# Editing a nanobody against GTP cyclohydrolase 1

The target was GTP cyclohydrolase 1 from Leptospira biflexa serovar Patoc, possibly a single domain of it: MENLIEEILKQIGEDPNREGLVKTPNRVKKAYDFLTSGYKADINQLVNGAIFEENTTGMVLVRDIEMYSLCEHHLLPFYGRAHVAYIPNKKIIGISKIPRIVDVFARRLQVQERLTDQIAQAIQETLDPLGVGVVIKAKHLCMMMRGVEKQNSELFTSSLLGLFKTDPTTRSEFLDLIRTGSH

The starting binder was a nanobody (VHH): EVQLVESGGGLVQAGGSLRLSCAASGFTVSLANMGWYRQAPGKQRVVVASIYLSGSTEYPDSVKGRFTISRDNAKNTVYLQMNSLKPEDTAVYYCAKEDVFKARSYHWGQGTQVTVSS

Predicted structure:
């Protein structure tokens, strides 16, 4: 990777050997290793020992999960908040694992719609719940810095499974909860 | 455990049609991203149809307009309707479920042979 980054610096008209850039290829490699670390993750290992049997019937919601990802079209960031909810069917998960599941899919080259669906599917297959709700609200730097250059536009995506899809009361409760305190 | 069993392959003349079935167990087909792949002799396995959680479908240009993926949730089964078959469609066809737990991993069926003669 480092040699490819050096070539990019040359192609954009820079000197890779100037003091400010001599370490840049290595720094970019390390940054991309982290930002794409979700490809190496195994969700089975992540959730191991954190799934419990409980007869709770109420919605479990983790909202305002900070999310940073890379748009696969331009390799530019998009960032915002993810809101993840489920209704248990005898299984619950340690609440710290939900943000980590979000990070697994966010730390890849992504499309926001796919990211949203992958989080929902992961919760569904981990817990077999009565329903899953995932909403992502994000800004895309590819639109803000170039292209249309729209600074205030946000993309909303949702994935609603089971009761979140079929029961309007459950869906309205979820949407109200993520609106009342969300940014 | 995830199991996928393909059926409906066989020998067909060019211009003909076949419908492949994939009976699934161990998961609900409407709650997973599903697809059909094919592998011709000496070639890589390639996608020919995808169906997503939303019900949206996607096809490569080589089969678009000729192949249709669908699902029957009551039977927990995914279908591939193949129309206007060509000799170049000859391959082993595999049903696939995306493994969301590991990146770019799939659960595969055993495959069903499709042979298109001129």
């Amino acid at each position: 990777m480092e040699n490819l980054i050096e070539e990019i610096l040359k192609q954009i008209g820079e000197d890779p050997n100037r003091e400010g850039l001599v370490k840049t290829p290595n720094r970019v490699k390390k940054a991309y290793d982290f930002l794409t670390s979700g490809y190496k993750a195994d969700i089975n290992q992540l959730v191991n020992g954190a799934i419990f049997e409980e007869n709770t019937t109420g919605m479990v919601l983790v909202r305002d999960i900070e999310m940073y990802s890379l748009c696969e079209h331009h390799l530019l960031p998009f960032y915002g908040r993810a809101h993840v909810a489920y209704i248990p069917n005898k299984k619950i998960i340690g609440i710290s694992k939900i943000p980590r599941i979000v990070d697994v899919f966010a730390r890849r080259l992504q499309v926001q719609e796919r990211l949203t669906d992958q989080i929902a599917q992961a919760i569904q297959e981990t817990l077999d719940p009565l329903g899953v709700g995932v909403v992502i609200k994000a800004k895309h730097l590819c639109m803000m810095m170039r292209g249309v250059e729209k600074q205030n536009s946000e993309l909303f995506t949702s994935s609603l499974l089971g009761l979140f899809k079929t029961d309007p009361t459950t869906r309205s409760e979820f949407l109200d909860l993520i609106r009342t305190g969300s940014h | 455990e995830v199991q996928l069993v393909e059926s409906g392959g066989g020998l067909v003349q060019a211009g003909g049609s076949l419908r492949l079935s994939c009976a699934a167990s161990g998961f609900t087909v409407s709650l997973a991203n599903m697809g059909w792949y094919r592998q011709a002799p000496g070639k890589q396995r390639v996608v020919v149809a995808s169906i997503y959680l939303s019900g949206s479908t996607e096809y490569p240009d080589s089969v678009k307009g000729r192949f249709t993926i669908s699902r029957d949730n009551a039977k927990n089964t995914v279908y591939l309707q193949m129309n206007s078959l060509k000799p170049e469609d000859t391959a082993v066809y595999y049903c696939a479920k995306e493994d969301v737990f590991k990146a770019r991993s799939y659960h595969w069926g055993q495959g069903t042979q499709v042979t298109v003669s001129s």

The site centred on a helical stretch of the target from E113 to T126, rich in acids and glutamines, together with F105, strand residue L161 and the segment from Y39 to N44. Both chains are numbered sequentially, without an antibody numbering scheme.

All structures and binding effects here were predicted by a model, not measured in experiments. Each design was made from the template, the best design up to that point, which at first was the starting nanobody.

## Design 1: A32→L and A103→E

In the binder's CDR1, A32 grazed target Q121 and E125, while A103 in CDR3 rested on target Y39. Predicted binding was far weaker. No reliable pose emerged, so contacts could not explain why, although either alanine's position may have lacked room for a larger side chain.

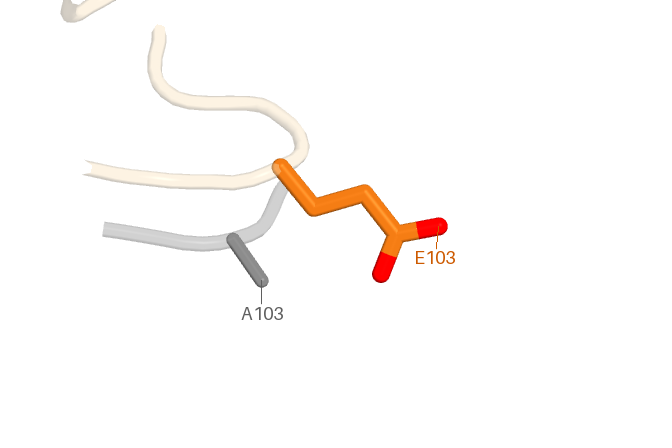
A103→E, with the old binder laid onto the new pose, the old side chain gray and the new one orange; target residues, blue in other close-ups, are too distant to be drawn. Only one of the repeated predictions is pictured each time, with dashes for its possible hydrogen bonds; some don't hold up in repeat predictions, and the text doesn't count them.

## Design 2: A32→K and F101→R

Binder A32 lay at the margin of the interface. F101 in CDR3 packed against target I43, N44 and E125, and its backbone hydrogen-bonded to that of I43. This design was far inferior by the score and could not be placed with confidence. Losing the aromatic ring may have outweighed any attraction between the new positive charges and target E125.

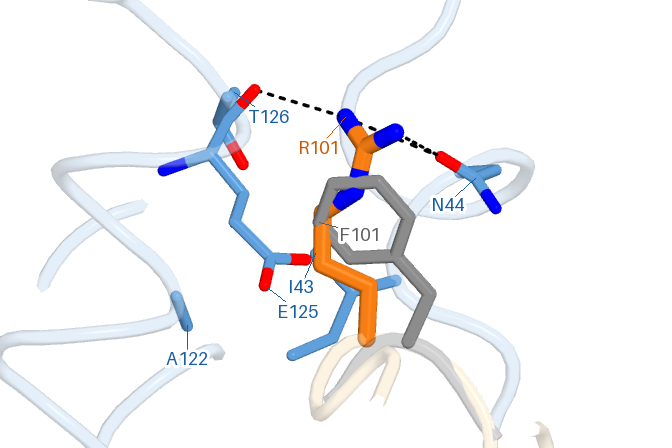
F101→R beside target I43, N44, A122, E125 and T126.

## Design 3: L53→T and K102→L

L53 in CDR2 lay against target D117 and Q121, and K102 in CDR3 formed a salt bridge with target D42. Predicted binding was about the same, and the template was kept.

T53 had no steady contact, and L102 only brushed target A41. The pose shifted, bringing binder F27 onto target E125 and the binder T28 backbone into a hydrogen bond with target Q121, which may have offset the losses.

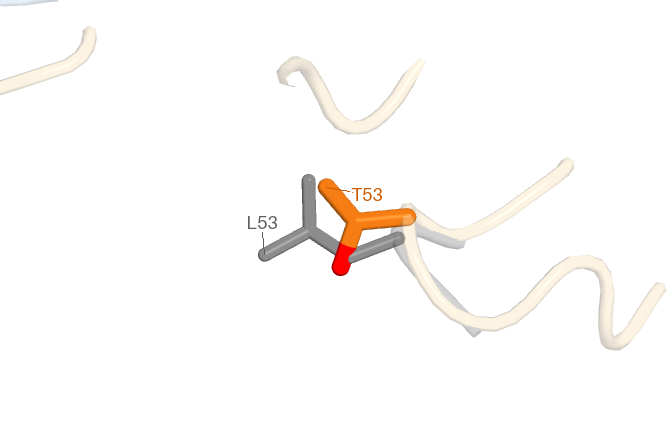
L53→T, with the old binder laid onto the new pose and no target residue near enough to draw.

## Design 4: V100→F and F101→V

V100 in CDR3 nestled among target F105, Q118, Q121 and A122, while its neighbour F101 covered target I43, N44 and E125. Swapping the two made predicted binding far weaker and left no dependable pose. The composition was unchanged, which suggests that the placement of bulk mattered more than overall hydrophobicity.

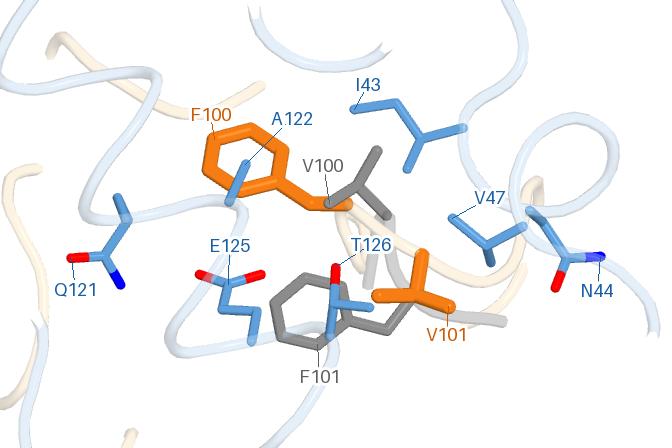
F101→V and V100→F, with the old binder laid onto the new pose, near target I43, N44, Q121 and E125.

## Design 5: A32→T and F101→Y

Binder A32 skimmed target Q121 and E125, and the F101 ring met target I43, N44 and E125. By the score, the result was level with the template, so neither edit was kept.

T32 remained marginal. Y101 added hydrogen bonds to target E125 and T126, but its backbone bond to target I43 was absent, as was the salt bridge from binder K102 to target D42. Gains and losses plausibly cancelled.

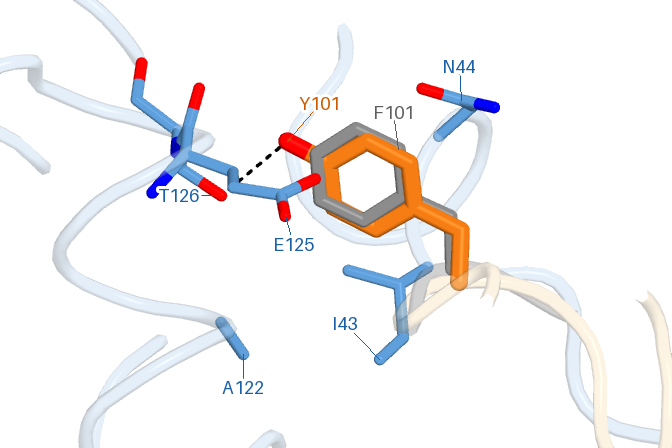
F101→Y with target I43, N44, A122, E125 and T126.

## Design 6: L31→T and A103→R

L31 in CDR1 leaned on target Q124 and L161, and binder A103 on target Y39. The pair proved far inferior by the score. With no trustworthy pose, the cause stayed open, though a long, charged arginine may have fitted poorly where a methyl group had been.

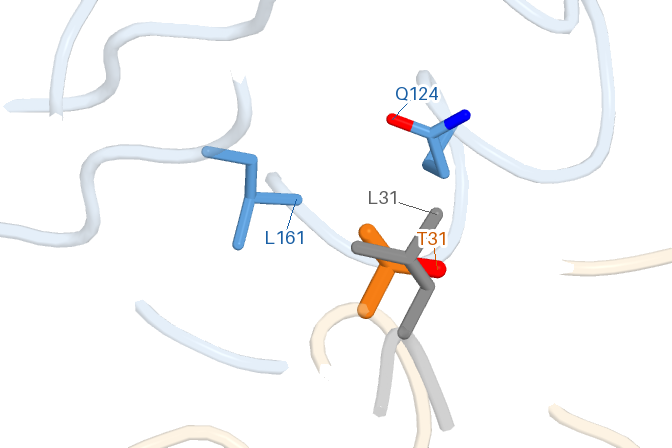
L31→T beside target Q124 and L161.

## Design 7: L31→K, E98→D and V100→I

Binder L31 touched target Q124 and L161, E98 in CDR3 grazed target Q118 and Q121, and V100 sat against those glutamines and target F105 and A122. Predicted binding hardly changed, and the template stood.

I100 additionally reached target E125, and binder D98 and N33 hydrogen-bonded to target Q121. K31 lost target L161, a hydrophobic contact whose loss may have balanced these gains.

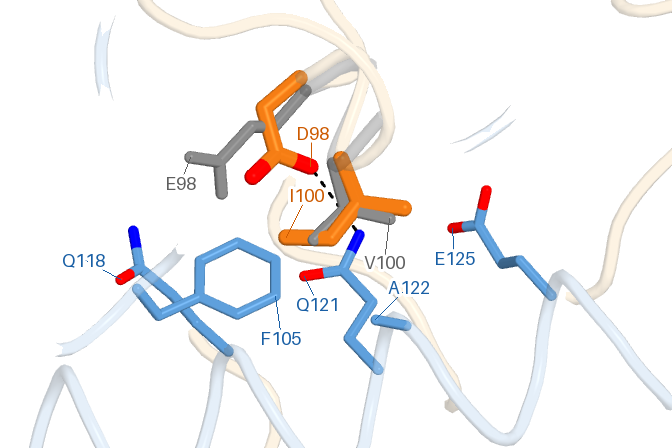
V100→I and E98→D with target F105, Q118, Q121, A122 and E125.

## Design 8: V100→I and F101→Y

Binder V100 contacted target F105, Q118, Q121 and A122, and F101 contacted target I43, N44 and E125. Predicted binding was stronger, and this design became the template.

I100 extended to target E125. Y101 hydrogen-bonded to target T126 and the backbones of E125 and T126, this time keeping the backbone bond to I43. These small extensions probably helped by adding contacts while preserving the existing fit. Each had appeared earlier in a neutral combination, so neither could take sole credit.

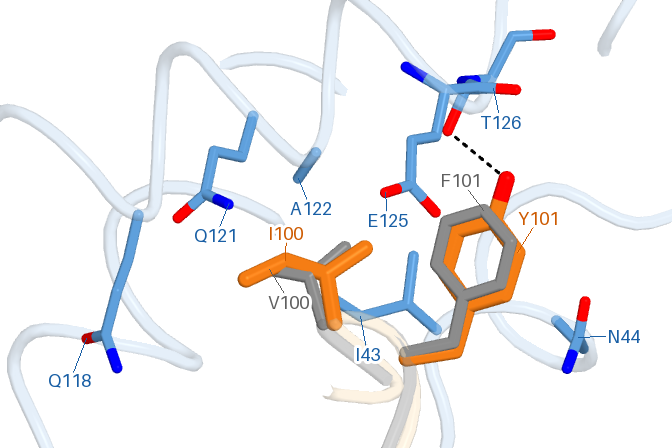
F101→Y and V100→I among target I43, N44, Q121, E125 and T126.

## Design 9: N33→I and Y101→F

N33 in CDR1 scarcely reached target Q121, whereas binder Y101 hydrogen-bonded to target I43, E125 and T126. The design was superior by the score, and both edits were carried forward.

I33 packed against target D117 and bonded through its backbone to Q121. In CDR2, Y52 settled on target R114, and the L53 backbone bonded to target D117. F101 kept its packing and the bond to target I43. A broader grip on the helix seemingly more than covered the loss of the tyrosine hydroxyl.

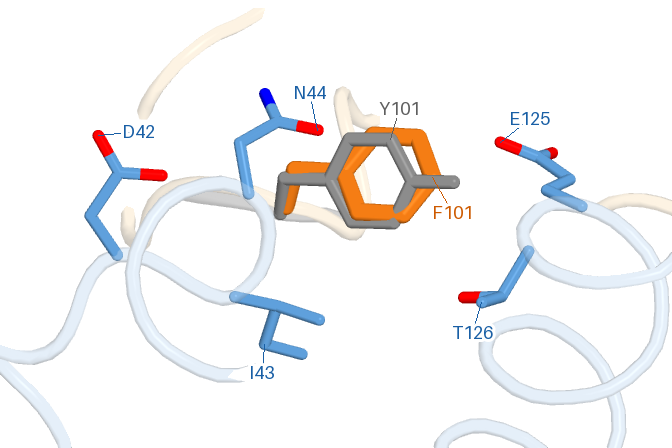
Y101→F beside target D42, I43, N44, E125 and T126.

## Design 10: Y52→L, D99→N and I100→V

Binder Y52 rested on target R114, D99 in CDR3 had no lasting contact, and I100 touched target F105, Q118, Q121, A122 and E125. Together the edits gave stronger predicted binding and a new template.

L52 packed against target E113 and R114. Binder S54 and S56 hydrogen-bonded to target E113, and the S54 backbone to target D117. V100 gave up target Q118 and E125, and N99 still had no steady partner. The smaller leucine may have let CDR2 settle closer, while removing D99's charge may have eased repulsion from the acidic site.

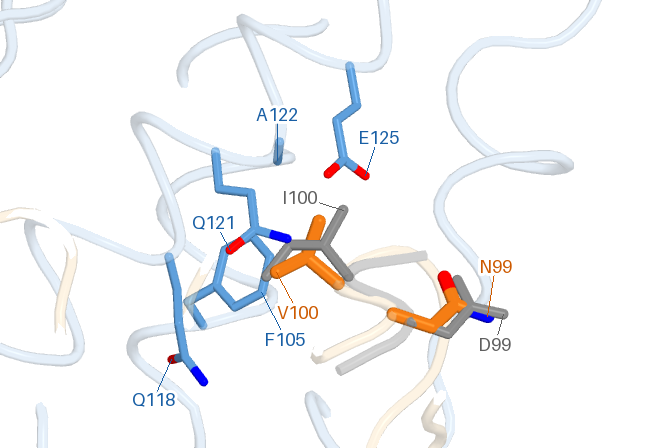
I100→V and D99→N with target F105, Q118, Q121, A122 and E125.

## Design 11: E98→Q, V100→R and A103→I

Binder E98 now hydrogen-bonded to target Q118 and Q121, V100 packed against target F105, Q121 and A122, and A103 against target Y39. Predicted binding became far weaker, and the pose was uncertain. A charged arginine in valine's partly nonpolar niche was a plausible cause, but the edits were not tested separately.

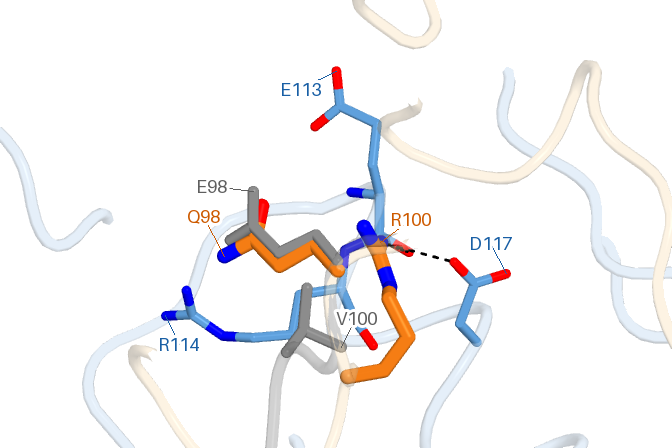
V100→R and E98→Q, with the old binder laid onto the new pose, near target E113, R114 and D117.

## Design 12: E58→I and K97→Y

E58 in CDR2 sat near the like-charged target E72, and K97 in CDR3 formed a salt bridge with target E125. By the score, the result was far inferior.

I58 only brushed target V111 and R114. Y97 hydrogen-bonded to target E125 without pairing its charge, and binder S54 and S56 lost their bonds to target E113. These losses probably cost more than relieving the repulsion gained.

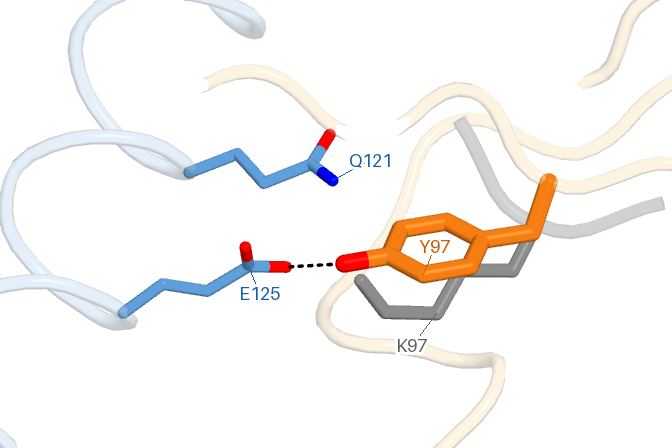
K97→Y beside target Q121 and E125.

## Design 13: V100→T and A103→S

Binder V100 presented a nonpolar surface to target F105, Q121 and A122, as A103 did to target Y39. Far weaker predicted binding followed.

S103 still touched target Y39. T100 hydrogen-bonded to target E125 but left F105 and A122. Threonine is close to valine in shape, so polarity was a likelier problem than size.

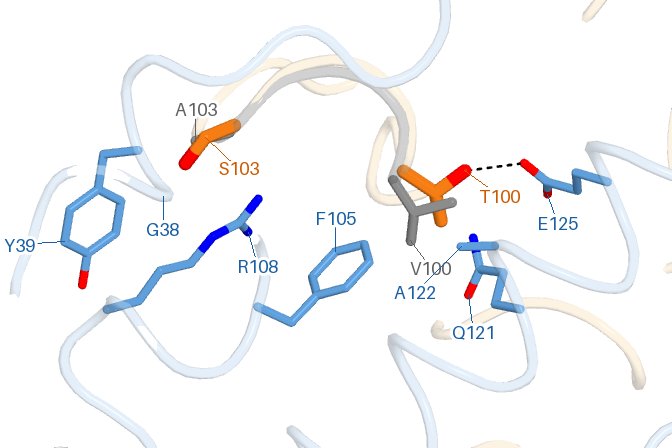
V100→T and A103→S among target Y39, F105, Q121, A122 and E125.

## Design 14: L31→Q, A32→L and F101→T

Binder L31 lay on target Q124 and L161, A32 grazed target Q121 and E125, and F101 covered target I43, N44 and E125. The design was far inferior by the score, with no reliable pose to explain it. Suspicion fell on the lost ring and the bulk at position 32, both features of earlier poor performers.

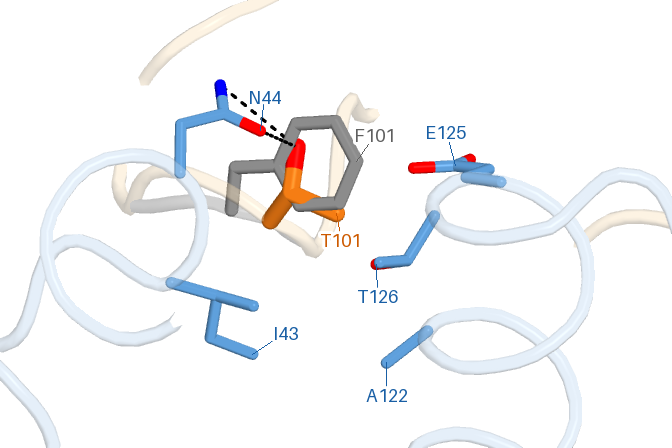
F101→T with target I43, N44, A122, E125 and T126.

## Design 15: L31→T, L53→Q and A103→Y

The binder's two leucines shared target L161, with L31 also touching target Q124 and L53 target D117. Binder A103 met target Y39. Predicted binding was much weaker.

Y103 reached target R108 as well as Y39, but neither T31 nor Q53 held target L161, and binder I33 lost its bond to target Q121. Uncovering the hydrophobic L161 likely contributed.

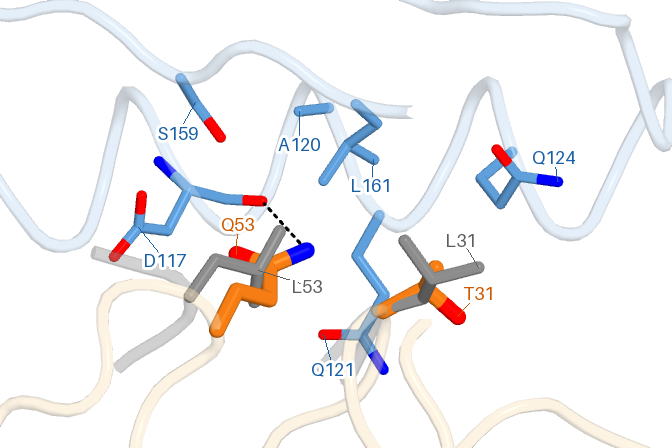
L53→Q and L31→T near target D117, Q121, Q124 and L161.

## Design 16: I33→F and E58→D

Binder I33 packed against target Q118 and bonded through its backbone to Q121, while binder E58 lay near target E72. This pair was far inferior by the score.

F33 spread over target D117, Q118 and Q121, and D58 had no steady contact. Binder L52 lost target R114, and L53 lost target D117, suggesting that the ring won its contacts by displacing CDR2.

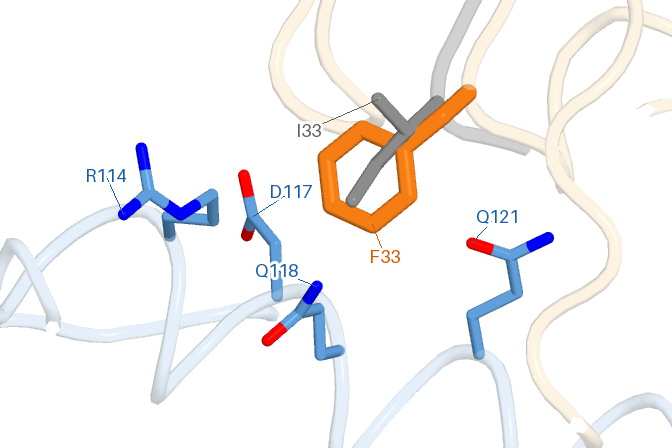
I33→F among target R114, D117, Q118 and Q121.

## Design 17: V100→L and F101→N

Binder V100 sat against target F105, Q121 and A122, and F101 against target I43, N44 and E125. Predicted binding was weaker.

L100 added target Q118. N101 kept the backbone bond to target I43 but packed only against N44, and binder K102 lost its salt bridge to target D42. The small amide probably could not replace the ring's broad surface.

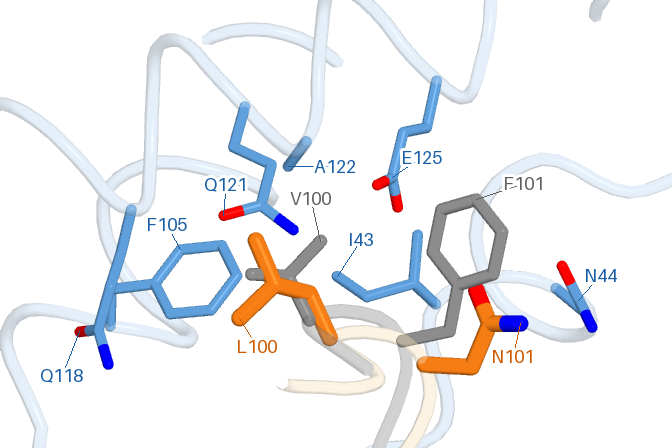
V100→L and F101→N with target I43, N44, F105, Q121 and E125.

## Design 18: L31→N and F101→H

Binder L31 contacted target Q124 and L161, and F101 contacted target I43, N44 and E125. Predicted binding was essentially unchanged, and the template was retained.

N31 held both partners. H101 kept the backbone bond and the packing on target I43 and N44, though binder S54 and S56 lost their bonds to target E113. Histidine's flat ring apparently stood in for much of phenylalanine's.

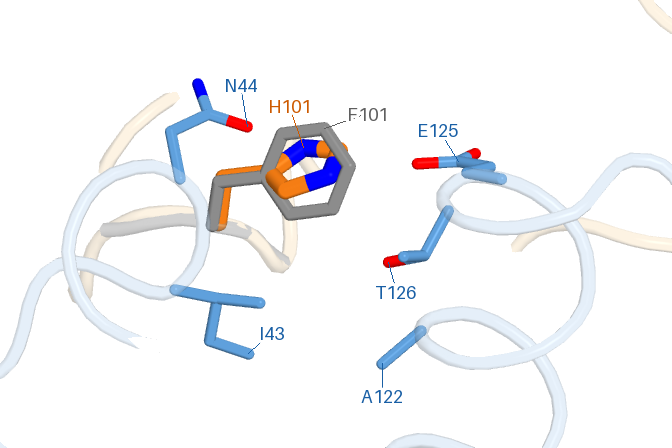
F101→H beside target I43, N44, A122, E125 and T126.

## The final design

Design 10 was the best overall, with far stronger predicted binding than the start. It carried N33→I, Y52→L and D99→N, positions 100 and 101 having returned to their original residues.

Its sequence was: EVQLVESGGGLVQAGGSLRLSCAASGFTVSLAIMGWYRQAPGKQRVVVASILLSGSTEYPDSVKGRFTISRDNAKNTVYLQMNSLKPEDTAVYYCAKENVFKARSYHWGQGTQVTVSS

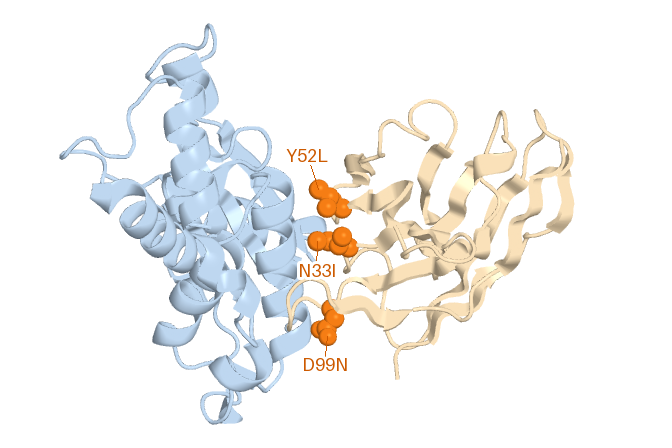
The final complex, with the target pale blue, the binder pale orange and the side chains that differ from the start as orange spheres.

## What this target wants from a binder

In CDR3, the predictions favored valine or isoleucine at position 100, against target F105, Q121 and A122. At 101 they favored a ring (phenylalanine, tyrosine or histidine) over target I43 and N44. Binder K97 paired with target E125, and E98 hydrogen-bonded to target Q118 and Q121. The salt bridge from binder K102 to target D42 appeared more expendable.

In CDR1 and CDR2, they favored medium-sized aliphatic residues at 33 and 52, accompanied by hydrogen bonds from binder L53, S54 and S56 to the target's E113 and D117 patch. Binder L31 and L53 covered target L161, although each could be replaced in some combination at little predicted cost.

The predictions disfavored designs with a polar, charged or aromatic residue at binder position 100, no ring at 101, tyrosine at 97, phenylalanine at 33, a long side chain at 32, or any tested replacement of A103. Because these edits always came in combination, each warning is an inference. Across the site, a new contact tended to pay only when the neighbouring loops kept most of theirs.